Scientist: The target is a LuxR family transcriptional regulator, with this sequence: MNIWTSTFLEAIQVAKEHITGAYLFLLTDDKGELLVMDTCAEMKELVEQTPIKTGLIFSRENCGVNAISEAMERGSSVYLKPEEHESPLFQKWHCYAMPLKMGDTLLGYLDVSTIDEELKSELIAIAKLISMHMRSIPDIENEVNKPALTDRQMNVLRLISEGQTVKSIAHKLQIKESTVNHHKKVIFEKLGAQSSTEAVSIAARYAYF

The starting minibinder is: MSEEKREDRRLFAEYLRKVFELFPLDELKKPVEEIYNKFKWFGMSQDDMEVFLLAKKVYEEIKKERQ

Structure prediction before any mutation:
């Protein structure tokens, strides 16, 4: 589970204690693919009767016009009335969708929906507060900007952070010291580090471990 | 205002305060405006106006508490 999925679930656990009545929250990536959802007990059976599951893509092509597809198209928040949905499956749905951004980086979309009743003004505002709560959790910016390391590179970096020498690392991984030095070079280039001390400091800042 | 609507507003205000408490004051101006911006899109119903004013009220209360 990535950090903004877990961040969303953390925010929802707090938010739902303050919601009376029905709700469905959907979190997607930047392509409209459903990552996670949360719904109240009253809507659970209705949602289970739909194709809405993790991995569904809410594009116009796949689902017809819906609040998430229109938020993607417009680059902004959208309120969609039931009759504005193209799919028969959503023709009783009231939906509000908004982009989730960190600075200039689009992380995905948040949708809040009800079936057969209008979205309360409070519920729409709560969806916005969920996005604020998610932005307040430290490390999400670091995760978005984190340089990618391979599993092998992560292992070498972990041993460096534990204070292991090149010789000790080579022994533990059963490789040549020259191979360890090559891995260090690649890791330092990826991190922008000039030393093992700097690489460890950067690794701590980005929470690689 | 009905008892049910009064409860909705009370619970919303509690959550709104919990979230606003996570930020310094200078970072709360935009979030208050973001709540308002949704309501500008559709024209403001009475409920929309009351939710916006409640967000401003909570912001002002936090501002006073931190002075």
């Amino acid at each position: 589970m990535n950090i903004w999925t877990s961040t969303f679930l953390e925010a929802i656990q707090v938010a739902k204690e303050h919601i009376t009545g029905a709700y469905l929250f959907l979190l997607t990536d930047d392509k409209g693919e459903l990552l996670v959802m949360d719904t109240c007990a009253e809507m659970k059976e209705l949602v289970e009767q739909t194709p809405i599951k993790t991995g569904l893509i809410f594009s116009r092509e796949n689902c017809g016009v819906n609040a998430i597809s229109e938020a993607m198209e417009r680059g902004s928040s959208v309120y969609l009335k039931p009759e504005e949905h193209e799919s028969p499956l959503f023709q009783k749905w009231h939906c509000y969708a908004m982009p989730l951004k960190m600075g200039d980086t689009l992380l995905g979309y948040l949708d809040v929906s009800t079936i057969d009743e209008e979205l309360k003004s409070e519920l729409i505002a709560i969806a916005k507060l969920i996005s604020m709560h998610m932005r307040s959790i430290p490390d999400i910016e670091n995760e978005v900007n984190k340089p990618a390391l391979t599993d092998r590179q992560m292992n070498v970096l972990r041993l460096i952070s534990e204070g292991q020498t090149v010789k000790s690392i080579a022994h533990k991984l059963q490789i040549k010291e020259s191979t360890v030095n090559h891995h260090k070079k690649v890791i330092f280039e990826k991190l922008g580090a000039q030393s093992s001390t700097e690489a460890v400091s950067i690794a701590a800042r980005y929470a690689y471990f | 205002m009905s008892e049910e609507k009064r409860e909705d507003r009370r619970l919303f205000a509690e959550y709104l305060r919990k979230v606003f408490e996570l930020f310094p004051l200078d970072e709360l101006k935009k979030p208050v405006e973001e709540i308002y911006n949704k309501f500008k899109w559709f024209g403001m119903s009475q409920d929309d106006m009351e939710v916006f004013l409640l967000a401003k009220k909570v912001y002002e209360e936090i501002k006073k508490e931190r002075q």

How does it sit on the target?

Colleague: All structures and binding effects here are computed predictions, not experimental findings. The binder's first helix lays Phe12, Tyr15 and Val19 on a helical surface that includes target Ile126, Leu129 and Met132, while binder Lys5 and Arg9 form salt bridges with target Glu122. The second helix runs from target Met132 to Tyr79, and the third meets target Ser121.

Scientist: Does D8N in the binder improve recognition of the target?

Colleague: No, predicted recognition is about the same. On the first helix, Asp8 hydrogen-bonds to target Thr20 and pairs with Lys120, but lies near the negative Glu122. Asparagine keeps only the hydrogen bond, so losing an attraction and a repulsion may cancel out. The starting design remains the parent sequence, the best so far.

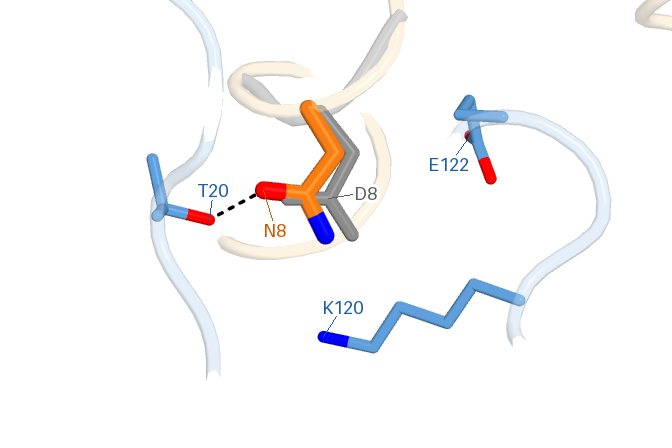
D8N near target Thr20, Lys120 and Glu122, with the old side chain gray, the new one orange and target residues blue. Dashes in these pictures mark polar contacts in a single prediction; the text follows the consensus of the predictions, so the two can differ.

Scientist: With D8R, would the complex be more or less stable?

Colleague: More stable, by prediction. Arginine gives up the hydrogen bond, rests against target Lys120 and Glu122, and forms a salt bridge with the latter. That exchange seems to help in this background, and D8R enters the parent sequence.

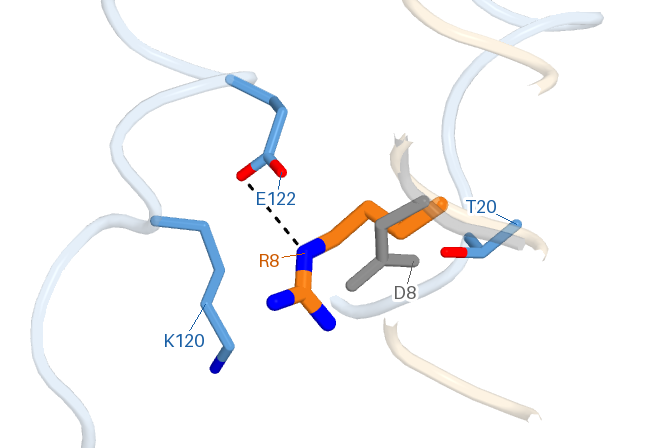
D8R beside target Thr20, Lys120 and Glu122.

Scientist: Compared with the parent sequence, does R9H+L28F bind better?

Colleague: No, predicted binding declines. Binder His9 hydrogen-bonds to target Glu122 where arginine made a salt bridge. On the second helix, Leu28 grazes target Met132, whereas phenylalanine finds no lasting contact. Binder Val19 and Phe20 also lose packing. Either substitution could be responsible, and neither is kept.

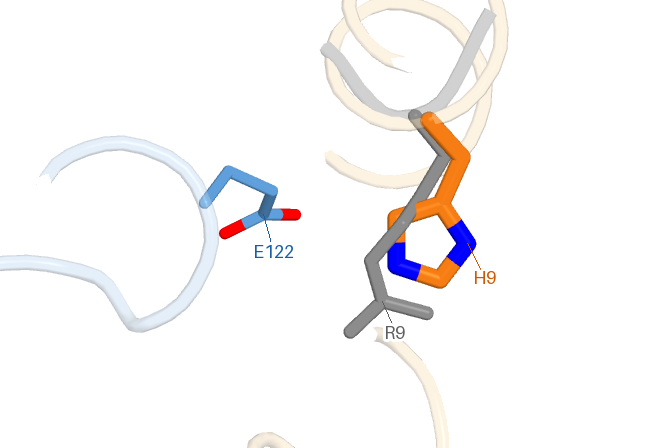
R9H beside target Glu122.

Scientist: Is the K38R+D48T mutant worth synthesizing for tighter binding?

Colleague: No, it is predicted to bind far worse. Lys38, on the second helix, only brushes target Tyr96, and arginine puts its positive charge near target Lys128. On the third helix, Thr48 still hydrogen-bonds to target Ser121 but lacks the backbone hydrogen bond of Asp48. Repulsion and the lost bond may both contribute.

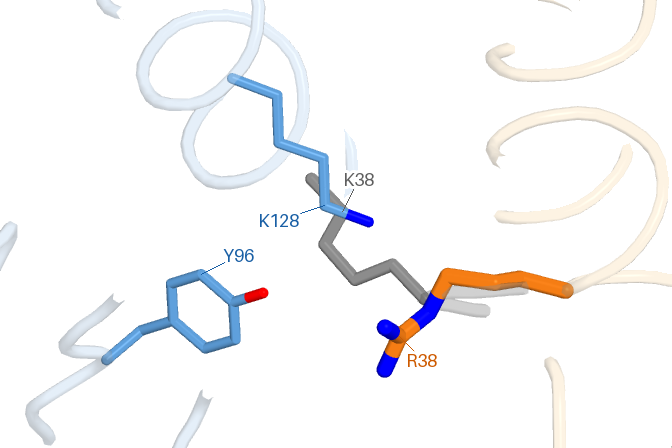
K38R near target Tyr96 and Lys128, with the old binder laid onto the new pose.

Scientist: How would you describe the impact of R8Y on binding?

Colleague: Strongly negative, the predictions say. Binder Arg8 lies against target Lys120 and Glu122, but the tyrosine mutant cannot be placed reliably. A rigid aromatic ring may fit poorly between those charged side chains, though there are no contacts to confirm it. Arg8 stays.

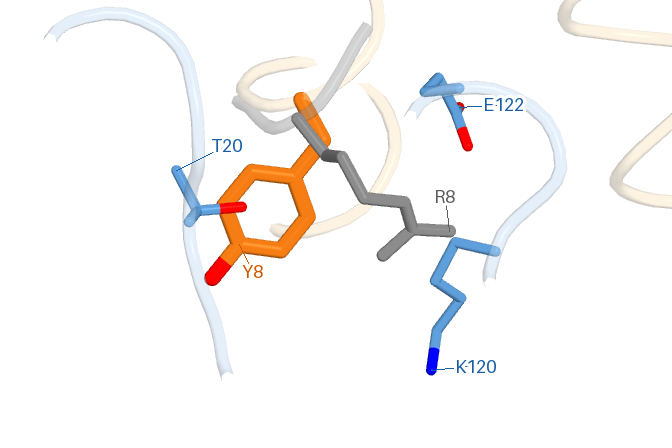
R8Y laid onto the earlier pose, near target Thr20, Lys120 and Glu122.

Scientist: Does L16A+P31M confer improved recognition?

Colleague: Yes, predicted recognition improves. Binder Ala16 still touches target Leu129, and Met31, like the proline, touches target Met132. Binder Glu34 gains packing on Met132 and a salt bridge with target Arg135, and binder Tyr15 gains contact with target Ile130, although binder Phe12 and Phe20 lose some packing. Replacing a rigid proline may let the second helix settle differently, but neither substitution is tested alone. Both join the parent sequence.

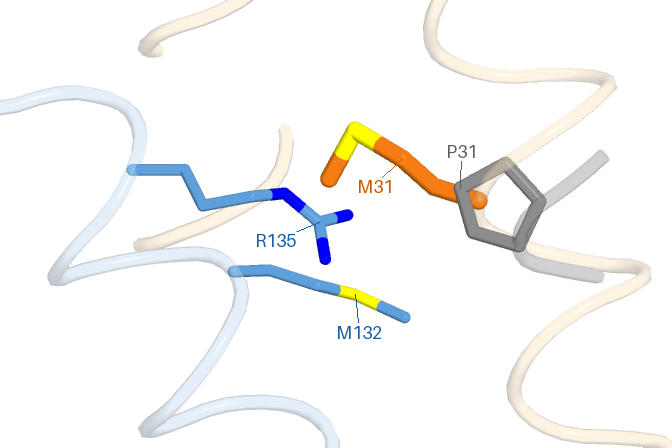
P31M beside target Met132 and Arg135.

Scientist: If Y15K+V51K went in, would the complex be more or less stable?

Colleague: Far less stable in the predictions, with no dependable pose. Binder Tyr15 normally nestles among target Val14, Ala15, His18, Ile126, Leu129 and Ile130, while Val51 on the third helix meets target Ser121 and Glu122. Burying a charge in the largely hydrophobic tyrosine site is probably costly, though V51K may share the blame.

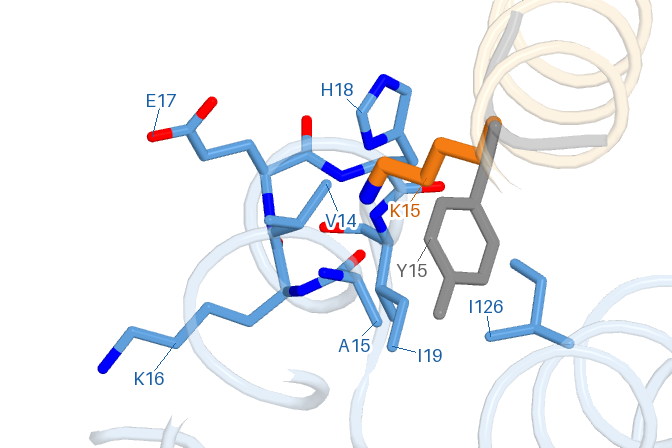
Y15K laid onto the earlier pose, near target residues including Val14, Ala15, His18 and Ile126.

Scientist: Does E7I+L11P improve on the parent sequence?

Colleague: No, modelled binding declines. Binder position 7 loses a faint contact with target Thr20. Pro11 keeps leucine's packing on target His18 and adds a backbone hydrogen bond, and binder Tyr15 gains a hydrogen bond to target His133. These contacts don't explain the decline. Proline may strain the first helix, but its effect isn't isolated.

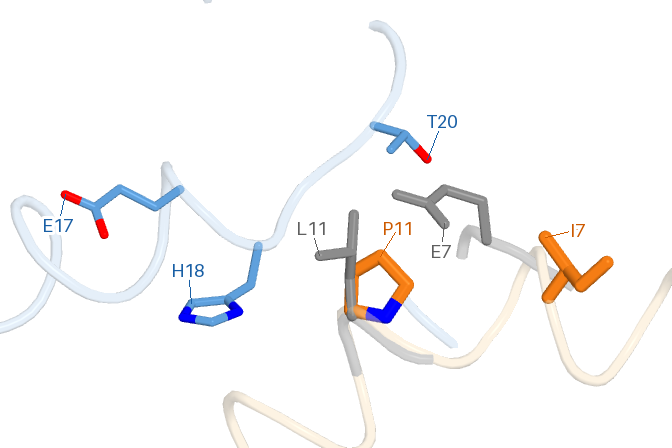
L11P and E7I near target Glu17, His18 and Thr20.

Scientist: Is K40G worth making if I want tighter binding?

Colleague: Probably not; predicted binding looks unchanged. Neither lysine nor glycine at this second-helix position holds a contact with the target, and the parent sequence keeps Lys40.

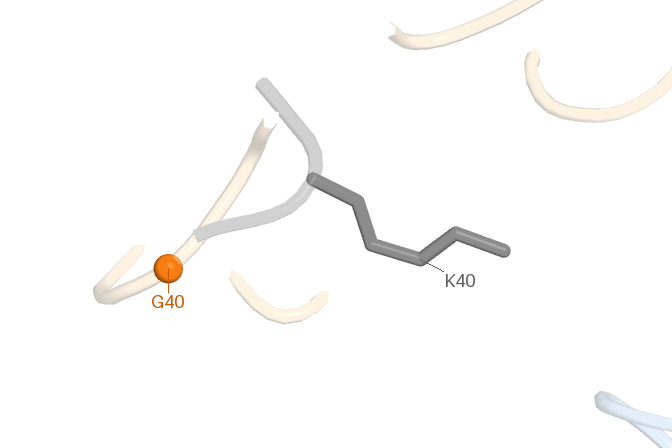
K40G, with the old binder laid onto the new pose and no target residue close enough to draw.

Scientist: What impact does E7D have?

Colleague: Negligible, by prediction. Binder Glu7 only skims target Thr20, and the shorter aspartate has no steady partner, so that contact seems to matter little.

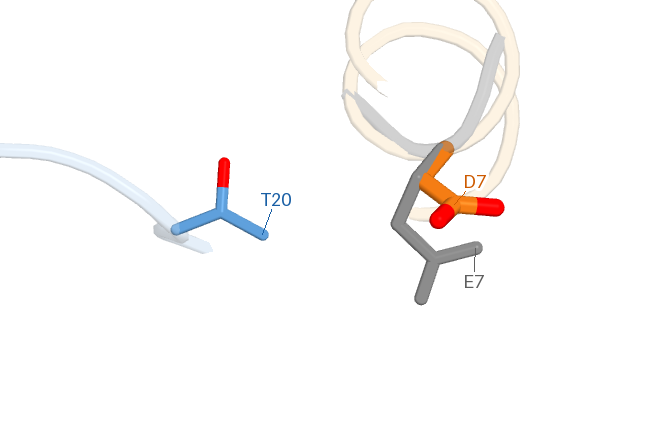
E7D near target Thr20.

Scientist: Does L11N improve recognition?

Colleague: No, computed recognition is unaffected. Binder Asn11 rests on target His18 as leucine does, which suggests this contact doesn't require a hydrophobic side chain. Leu11 stays.

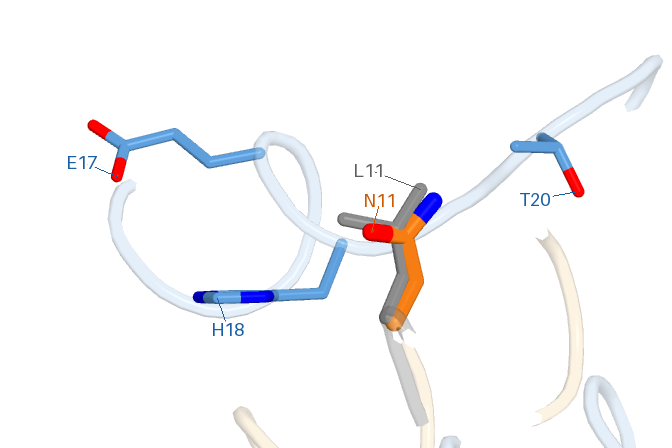
L11N near target Glu17, His18 and Thr20.

Scientist: Would K38D make the complex more or less stable?

Colleague: More stable, as modelled. In the parent sequence, Lys38 has no steady partner. Aspartate hydrogen-bonds to target Ser77 and Tyr96 and forms a salt bridge with target Lys128. Binder Phe12 and Phe39 gain packing, while Ala16 and Leu22 lose some. This site appears to prefer a negative charge, which also fits the poor showing of the mutant containing K38R. K38D is carried forward.

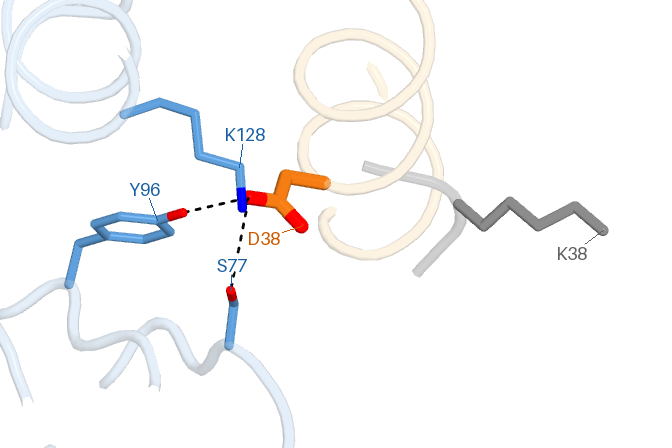
K38D near target Ser77, Tyr96 and Lys128, with the old binder laid onto the new pose.

Scientist: Against that parent sequence, is binding improved in R8I+K18S?

Colleague: No, predicted binding is on a par. Binder Ile8 keeps the packing on target Lys120 and Glu122 without the salt bridge, and binder Ser18 loses lysine's contact with target His18. Binder Val19 and Phe42 also shed some packing. Neither long, positive side chain looks essential here, but the parent sequence stands.

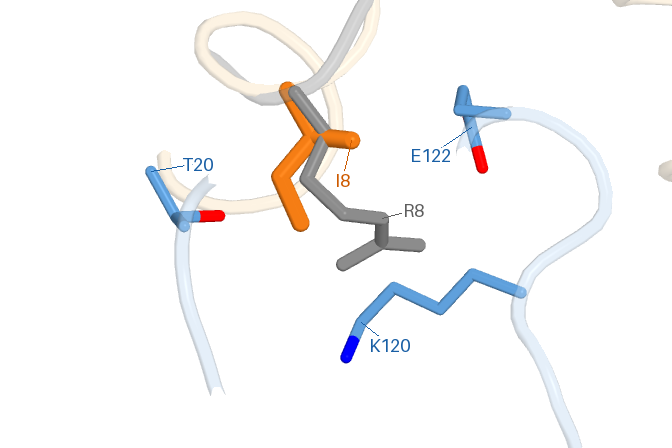
R8I near target Thr20, Lys120 and Glu122.

Scientist: Is R8D worth synthesizing for tighter binding?

Colleague: Probably not; computed binding looks unchanged. Aspartate restores the bonds to target Thr20 and Lys120, along with the like charge near Glu122, while binder Arg9, Glu14 and Phe42 lose some packing. Arginine's earlier advantage therefore seems to depend on the rest of the binder, for reasons the contacts don't reveal. Arg8 is retained.

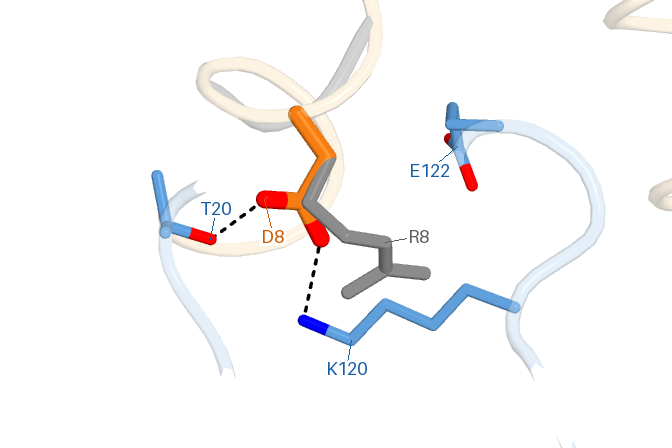
R8D near target Thr20, Lys120 and Glu122.

Scientist: How would you describe the impact of W41D?

Colleague: It is expected to be negligible. Neither tryptophan nor aspartate at this second-helix position engages the target steadily, which probably explains why such a large chemical change is tolerated. It isn't kept.

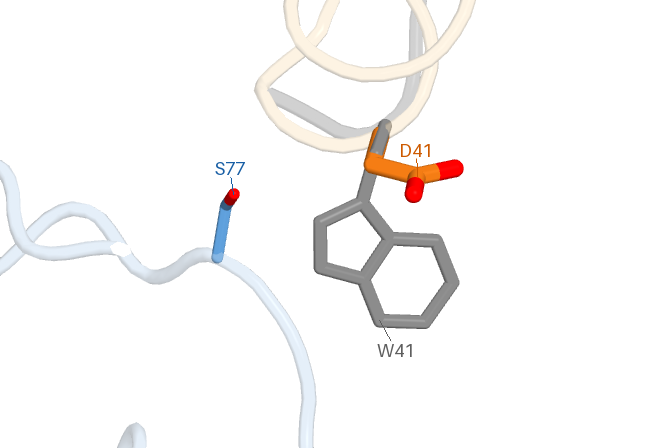
W41D near target Ser77.

Scientist: Does M31V confer better recognition?

Colleague: No, predicted recognition holds level. Valine touches target Met132 as methionine does, so a smaller hydrophobic residue seems sufficient. Binder Glu34 gains contact with target Lys128, and binder Phe42 loses contact with target Ser77. Met31 stays.

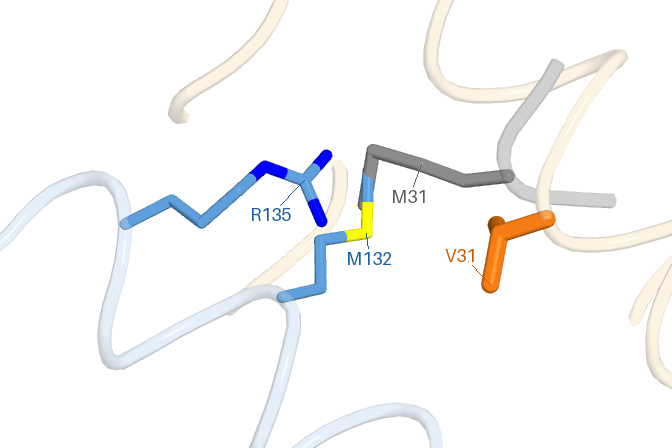
M31V beside target Met132 and Arg135.

Scientist: With F39Y, would the complex be more or less stable?

Colleague: About equally stable, by prediction. On the second helix, tyrosine preserves the ring's packing on target Ser121 and Ile124 and adds a hydrogen bond to the Ser121 backbone, while binder Phe42 loses touch with target Ser77. The new bond may only repay the cost of taking the hydroxyl out of water. Phe39 stays.

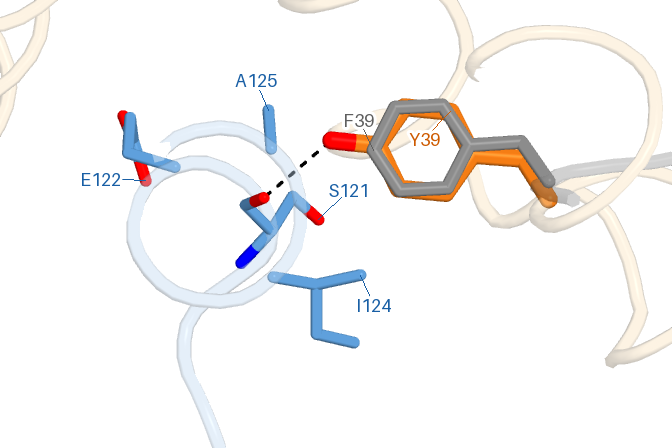
F39Y near target Ser121, Glu122, Ile124 and Ala125.

Scientist: Which design is best overall?

Colleague: The one carrying D8R+L16A+P31M+K38D, which has a confidently modelled interface and is predicted to bind far better than the start: MSEEKRERRRLFAEYARKVFELFPLDELKKMVEEIYNDFKWFGMSQDDMEVFLLAKKVYEEIKKERQ

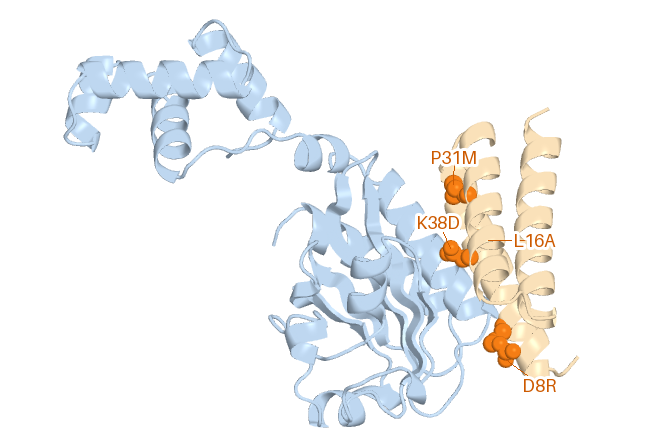
The whole final complex, with the target pale blue, the binder pale orange and side chains that differ from the start as orange spheres.

Scientist: What does this target want from a binder?

Colleague: The predictions favor a hydrophobic first-helix face, with aromatic Phe12 and Tyr15 and aliphatic Val19 covering the surface around target Leu129. On the second helix, they favor methionine or valine at 31 against target Met132, aspartate at 38 facing target Ser77, Tyr96 and Lys128, and an aromatic ring at 39 against target Ile124. The best design also keeps Phe42 on target Tyr79, Arg9 paired with target Glu122, and Asp48 and Val51 at target Ser121, though none of these is varied alone.

Binder position 8 accepts several side chains, with arginine ahead in only one background, and positions 40 and 41 tolerate the substitutions tried. The predictions disfavor tyrosine at 8. From paired substitutions, and so less certainly, they also disfavor lysine at 15 and 51, arginine at 38, proline at 11, and giving up the polar contacts of Arg9 and Asp48.